# Fitting a nanobody to a KaiB family protein

A binder to this site must cover greasy side chains while satisfying the charged and polar groups among them, since burying such a group without a partner costs energy. The target is a circadian clock KaiB family protein from a Calditrichota bacterium, and the binder is a nanobody of 126 residues. Every outcome here is a prediction drawn from modeled complexes of the two, and neither structures nor binding have been measured.

Target sequence: MDNQKQIKYHFTLYILGLSVNSQNSLYNLKQMCELYLKDDYLMEIVDVLENPELAETEKILATPTLVIHKPGPVKRLVGDLGNWDRLIELLGIDI

Starting nanobody: QVQLVESGGGLVQAGGSLRLSCAASGNIYNFKVMGWYRQTPGSQRELVATIQYDDGGRAGNTNYVDSVKGRFTISGDNAKNTVYLQMSSLKPEDTAVYYCNLQLFLGSRRTVDFYWGQGTQVTVSS

Modelled complex:
């Protein structure tokens, strides 16, 4: 049971170790969150090498993949997340 | 509270070498990634090199952007929470502000905290 404040945005980034693409996606996501979401988000990182069963259960077929749980419905974005306009659109951020 | 202090930047002629250092202080766990990014005006920060540490504090994988492979070497002294970037065969296109980065991974689903230094300027003249 989560005792934290209700968050508006919840997403999980699936990566494959520390490849350049995985690090780029993490950097891009973190920068976008700090600029636009402040404290209203929960970001989780799953390394497929460390958690292959979780990636299989979630049907992760490529890395990096971002799975957006909130706001619903669930959305997925594959790639290094360098296109912030696309990410802003999928998250429904009011800019 | 985590702080990162970079040093070692400066002006150097093409073909020259520099060594950057970044010392991290504060509550720093063994499972972490340290690395270097660089940025020129008008561009996004670019990954340069990373080094990963496991739960036992042992250095593991390193990664480099293709443009620096064979010229730059990342290394660390985990007892001092310090990472180094040895830069050799420097080119004018390596001119940038270099930022130290620390990523701390927490919890079973790996929340991550990012920390940045203030940056150190590297200028390579032709």
């Amino acid at each position: 049971m989560d005792n934290q404040k209700q968050i508006k945005y919840h997403f999980t980034l699936y990566i494959l170790g520390l490849s350049v693409n995985s690090q780029n996606s993490l950097y891009n996501l973190k920068q976008m969150c700090e600029l636009y979401l402040k404290d209203d988000y929960l970001m989780e990182i799953v390394d497929v090498l460390e958690n292959p069963e979780l990636a299989e259960t979630e049907k992760i077929l490529a890395t990096p993949t971002l799975v957006i749980h909130k706001p619903g419905p669930v959305k997925r974005l594959v790639g290094d997340l360098g296109n912030w306009d696309r990410l802003i659109e999928l998250l429904g951020i009011d800019i | 509270q985590v702080q990162l202090v970079e040093s070692g930047g400066g002006l150097v002629q093409a073909g020259g070498s520099l060594r950057l250092s970044c010392a991290a202080s504060g509550n720093i766990y063994n499972f972490k990634v340290m690395g270097w990014y660089r940025q020129t005006p008008g561009s996004q920060r670019e990954l340069v090199a990373t080094i990963q540490y496991d739960d036992g504090g042992r250095a593991g994988n390193t990664n480099y952007v293709d443009s620096v492979k064979g010229r730059f070497t990342i290394s660390g002294d985990n007892a001092k929470n310090t990472v180094y970037l040895q830069m050799s065969s420097l080119k004018p296109e390596d001119t940038a502000v270099y930022y130290c980065n620390l990523q701390l991974f927490l919890g079973s689903r790996r929340t991550v905290d990012f920390y940045w230094g203030q940056g150190t300027q590297v200028t390579v003249s032709s």

Numbering runs sequentially along each chain and follows no antibody scheme. On the target, a helix presents V20, Q23, L26, Y27 and K30, strands present I15, E44 and I45, and loops present L18 and E50. Each trial makes replacements in the binder and is compared with the template, the best design so far.

## CDR3 along the strand and helix

Trial 1 makes R110F. In CDR3, binder R110 forms a backbone hydrogen bond with target I45 and a salt bridge with target E50. With R110F, the binder is predicted to hold the target less firmly. No reliable pose emerges, but losing a polar partner for target E50 is a plausible cost.

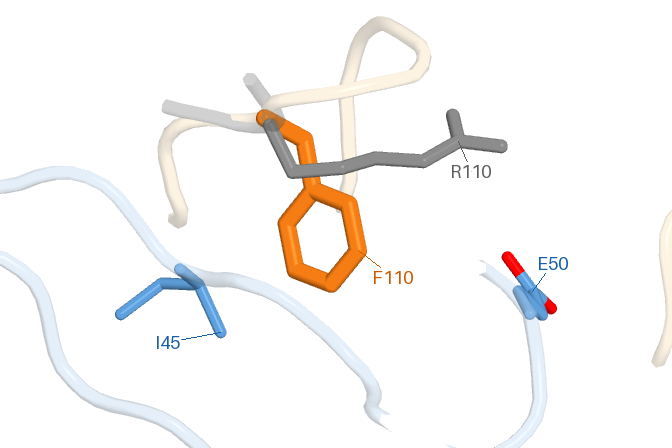
R110F beside target I45 and E50, with the old side chain gray, the new one orange and target residues blue. Here and below, any dashes link polar atoms that lie close in one sampled model; the description keeps to bonds found in a majority of the models.

Trial 2 makes V33L/F114I. Binder V33, in CDR1, touches target L18, while binder F114, in CDR3, rests on target L26 and K30. Carrying both, the binder forms a weaker predicted interaction than the template does. Its placement is uncertain, and either change of shape could be responsible.

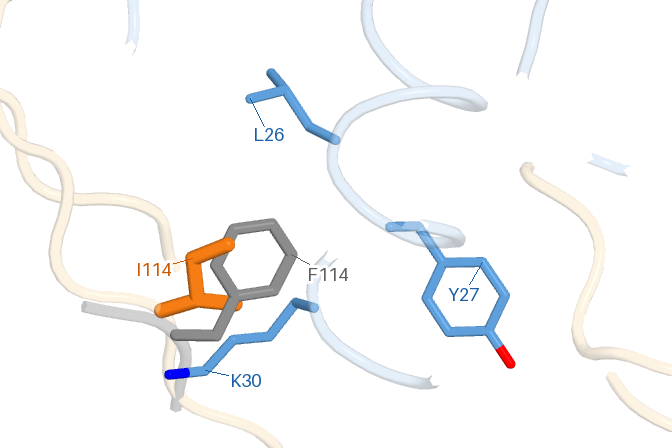
F114I with target L26, Y27 and K30.

Trial 3 makes F105V/F114W, shrinking a CDR3 residue that only grazes target L26 and I45 and enlarging the ring that lies on target L26 and K30. The variant shows poorer predicted binding. Without a dependable pose, the two effects cannot be separated.

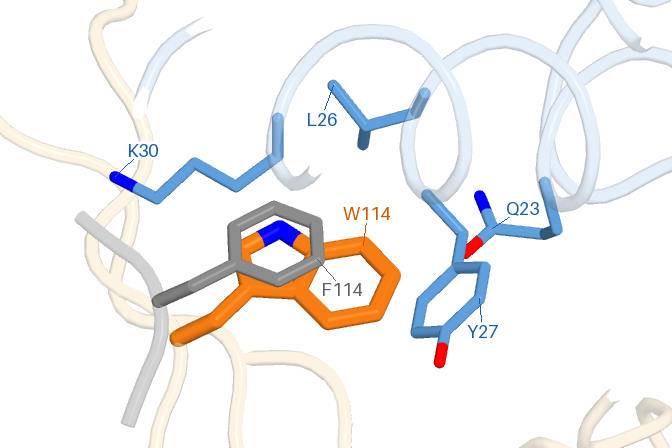
F114W with target Q23, L26, Y27 and K30.

Trial 4 makes R109Y/F114M. Binder R109, in CDR3, lies against target E44 and forms a salt bridge with it, while binder F114 covers the helix. With this pair, the modeled binder holds the target less firmly, again without a clear pose. Loss of the charge, the phenyl ring or both may matter.

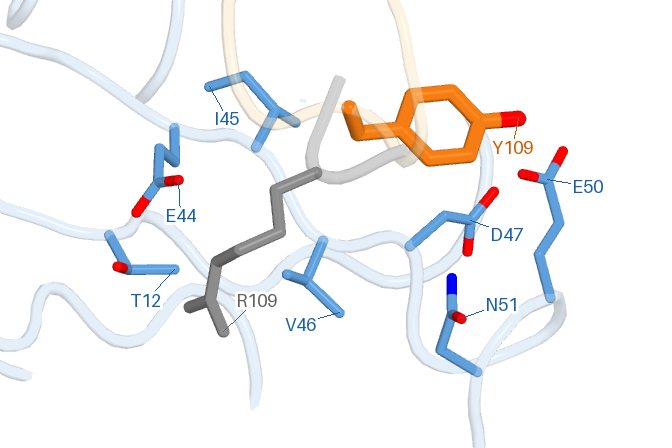
R109Y, laid onto the earlier design's pose, near target E44, I45, V46 and E50.

Trial 5 makes F105W, where the binder's phenylalanine makes only glancing contact with target L26 and I45. Carrying F105W, the binder forms a far stronger predicted interaction, and this design becomes the template. The tryptophan sits firmly against both target residues. Its larger ring system probably spans a hydrophobic gap between helix and strand that phenylalanine leaves partly empty.

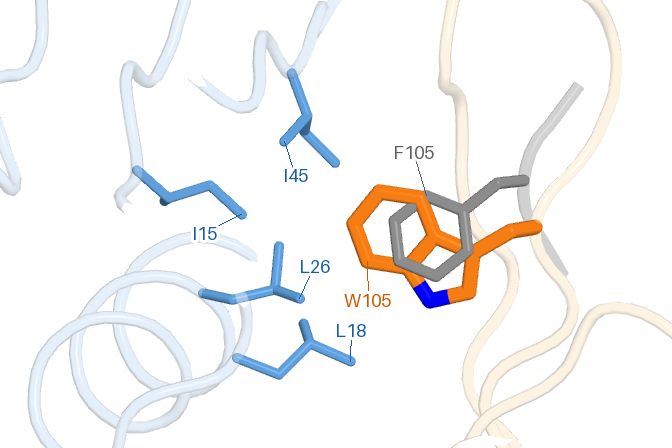
F105W among target I15, L18, L26 and I45.

## Around the target's loops and hydrophobic patch

Trial 6 makes Q52E/R110Y. Binder Q52, in CDR2, touches target L18, and in this template binder R110 keeps just its backbone bond to target I45. The variant shows better predicted binding and becomes the template.

Binder E52 still touches target L18. Binder Y110 retains the backbone bond, lies against target I45 and E50, and hydrogen-bonds to the latter. Elsewhere, binder R109 gains packing on target E44, and binder K32, in CDR1, now meets target L18 and forms a salt bridge with target E50. Tyrosine offers a ring together with the hydroxyl that phenylalanine lacks, which may suit this mixed surface, but the gain belongs to the pair.

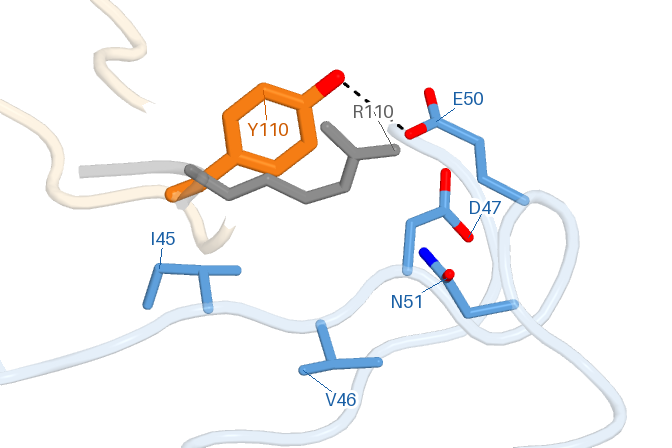
R110Y with target I45, V46, D47, E50 and N51.

Trial 7 makes D55A/W105F. Binder D55, in CDR2, has no lasting target contact, whereas binder W105 here touches target I15, L18 and I45. With D55A/W105F, the binder is expected to hold the target far less firmly. No trustworthy pose is found. Given trial 5, the smaller ring is the likelier cause, although D55A may contribute.

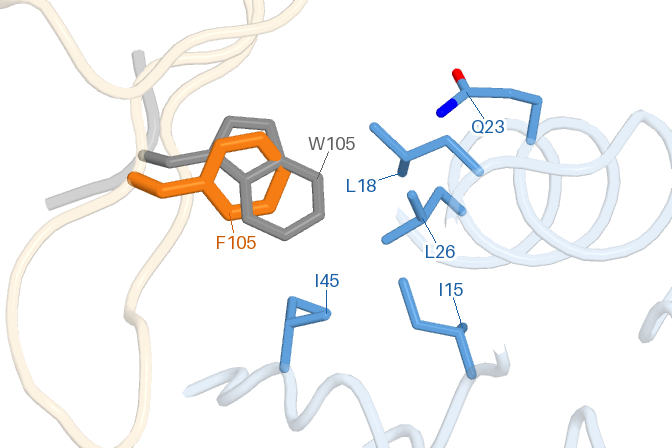
W105F with target I15, L18, Q23, L26 and I45.

Trial 8 makes Y110K/V112L. Binder Y110 engages target I45 and E50, and binder V112, also in CDR3, touches target I45 and hydrogen-bonds through its backbone to target K30. Carrying both replacements, the binder forms a weaker predicted interaction. The leucine keeps these contacts and adds target L26 and M43, but the lysine merely brushes target I45, losing the backbone bond and forming no salt bridge. The losses at 110 may outweigh the extra packing.

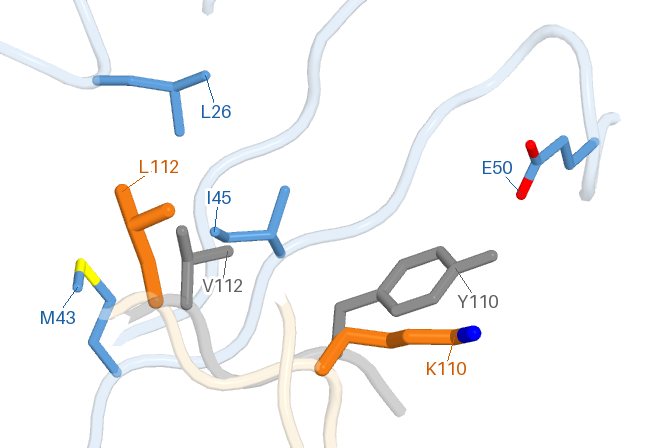
V112L and Y110K with target L26, M43, I45 and E50.

Trial 9 makes V112W, replacing the same small residue beside target I45 and K30. The variant shows much poorer predicted binding. The new ring reaches target L18, L26 and I45, and binder D113 gains a salt bridge with target K30. However, the backbone bond at 112 disappears, binder W105 loses target L18 and I45, and binder K32 loses its salt bridge. The two tryptophans appear to compete for one patch.

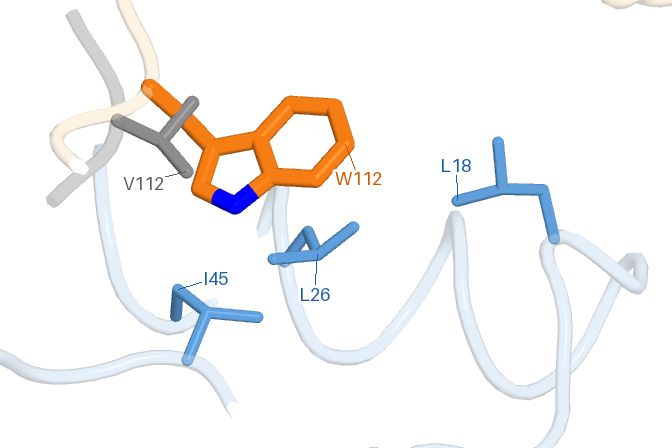
V112W with target L18, L26 and I45.

Trial 10 makes S108I at a CDR3 position with no persistent target contact. With S108I, the binder is predicted to hold the target about as firmly, and the template stays. The isoleucine also finds no partner, so its hydrophobic surface presumably goes unused.

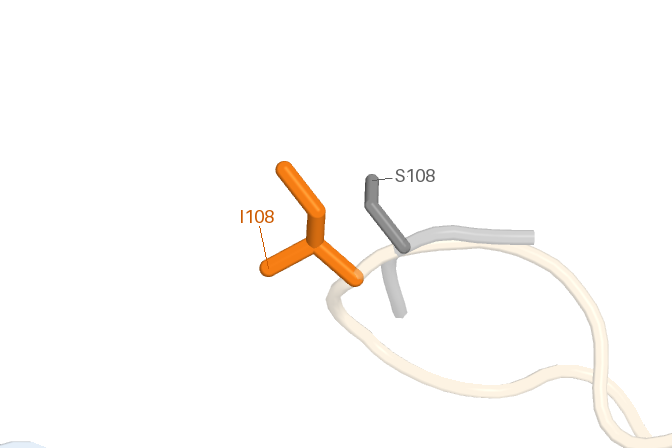
S108I, with no target residue close enough to be drawn.

Trial 11 makes E52I, where the binder's glutamate touches target L18. Carrying E52I, the binder forms a far weaker predicted interaction. Isoleucine still touches that leucine, and binder R45 gains contact with target Y27, but binder K32 loses both target L18 and E50. The glutamate may therefore work indirectly, its negative charge helping to position the binder's lysine.

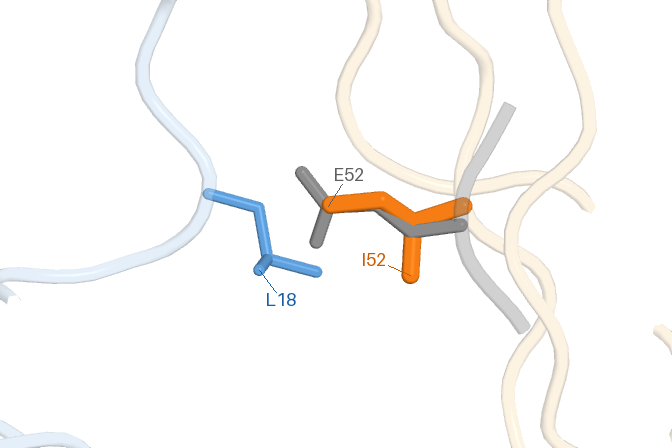
E52I beside target L18.

Trial 12 makes W105F/L106R. Binder W105 covers target I15, L18 and I45, while its neighbor L106 has no stable target contact. The variant shows much poorer predicted binding. Neither new residue engages the target, binder K32 loses its contacts, and binder Y110 loses its hydrogen bond to target E50. Although two residues change, this suggests that the tryptophan steadies the surrounding interface.

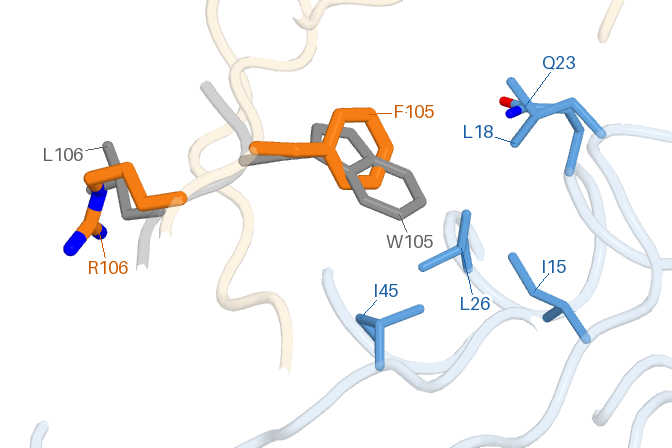
W105F and L106R with target I15, L18, Q23, L26 and I45.

## The helix face and the strand edge

Trial 13 makes V33K, where the binder's valine lightly touches target L18 and Q23. With V33K, the binder is predicted to hold the target far less firmly and has no well-defined pose. As leucine also featured in a setback here, the position may have little room, and a partly buried charge could add to the cost.

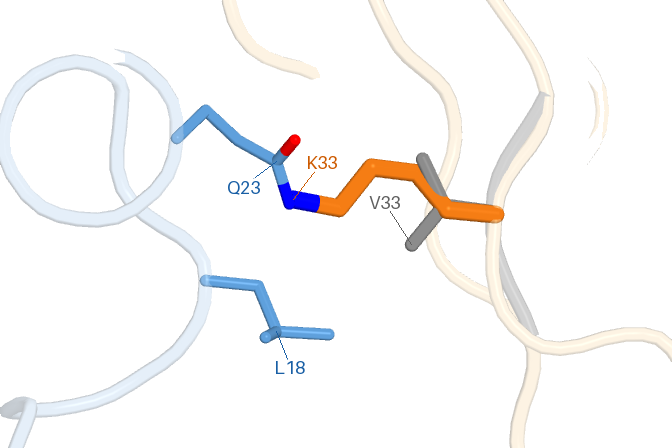
V33K, laid onto the earlier design's pose, near target L18 and Q23.

Trial 14 makes F114L. The binder's phenylalanine now lies across target L26, Y27 and K30. Carrying F114L, the binder forms a far weaker predicted interaction and cannot be placed reliably. This single replacement suggests that the helix favors the size and flat shape of a phenyl ring, consistent with the setbacks involving isoleucine, tryptophan and methionine.

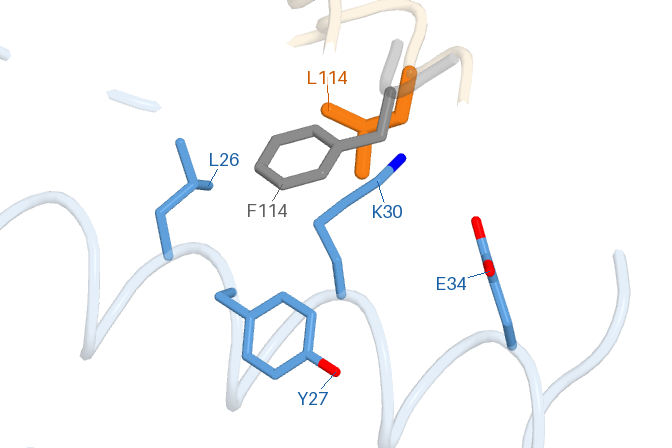
F114L, laid onto the earlier design's pose, with target L26, Y27, K30 and E34.

Trial 15 makes L106R/R109I. Binder L106 stays clear of the target, while binder R109 lies against target E44 and pairs with its charge. The variant shows better predicted binding and becomes the template. Binder R106 makes no steady contact, and binder I109 gives up the salt bridge but touches target E44 and L54. Nonpolar packing may be worth more here than an ion pair competing with water, though neither replacement is tested alone.

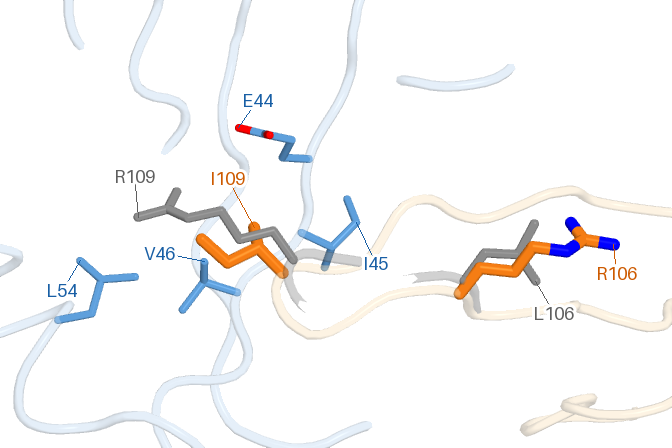
R109I and L106R with target E44, I45, V46 and L54.

Trial 16 makes I109L/F114L. Binder I109 touches target E44 and L54, and binder F114 spans target L26, Y27 and K30. With both leucines, the modeled binder holds the target far less firmly. Binder L109 only skims target I45, and binder L114 keeps just target K30.

Binder V33 and N63 gain packing on target L18, but binder W105 loses target L18 and L26, binder T50 leaves target Q23, and binder E52 approaches the like charge of target E50. The interface seems to shift, and trial 14 suggests that F114L alone could explain the setback.

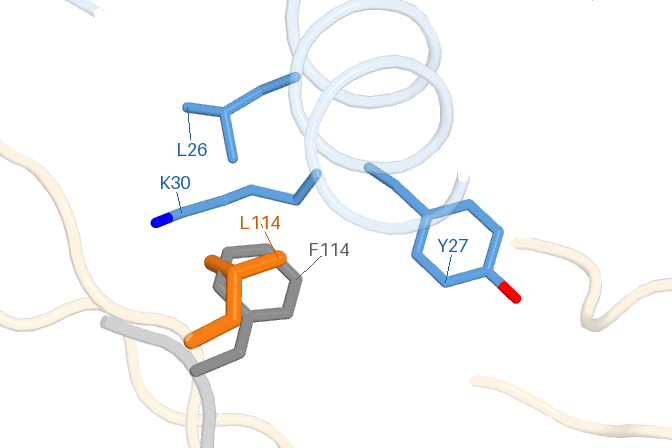
F114L with target L26, Y27 and K30.

Trial 17 makes K32Y/Y110R. Both original residues engage target E50, with binder K32 also touching target L18 and binder Y110 also holding target I45. Carrying this pair, the binder forms a weaker predicted interaction. Binder Y32 has no steady contact, while binder R110 keeps the contacts with target I45 and takes over the salt bridge. Binder F31 gains target L18 and binder V112 gains target L26, but binder W105 loses target I15. Arginine alone may serve target E50 less well than lysine and tyrosine together.

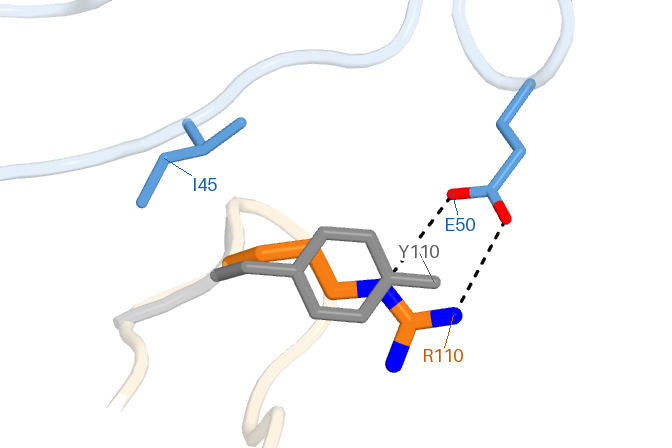
Y110R with target I45 and E50.

## The assembled interface

The best design comes from trial 15 and carries Q52E/F105W/L106R/R109I/R110Y. Its predicted binding is far better than that of the starting nanobody, and its interface is modeled with confidence.

Final nanobody: QVQLVESGGGLVQAGGSLRLSCAASGNIYNFKVMGWYRQTPGSQRELVATIEYDDGGRAGNTNYVDSVKGRFTISGDNAKNTVYLQMSSLKPEDTAVYYCNLQLWRGSIYTVDFYWGQGTQVTVSS

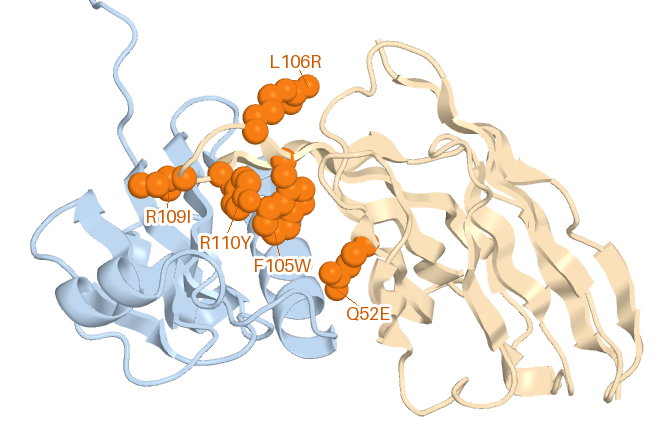
The whole final complex, with the target pale blue, the binder pale orange and side chains that differ from the start as orange spheres.

The predictions most clearly favor tryptophan at binder position 105, covering target I15, L18, L26 and I45, and phenylalanine at 114, lying across target L26, Y27 and K30. They favor a compact residue at 112 that preserves the backbone bond to target K30, and glutamate over isoleucine at 52. With support only from paired replacements, they favor lysine at 32 and tyrosine at 110 around target E50, and isoleucine at 109 against target E44 and L54.

Other binder contacts are present without being tested: Y37 and W116 on target Y27, L47 on target V20, T50 and Q103 at target Q23, and N63 bonding to the backbone of target L18.

The predictions argue against a smaller ring at 105, leucine at 114, lysine at 33 and a competing tryptophan at 112, and they show no reward for added hydrophobicity at 108. They favor side chains that fill the available space while leaving their neighbors' contacts intact.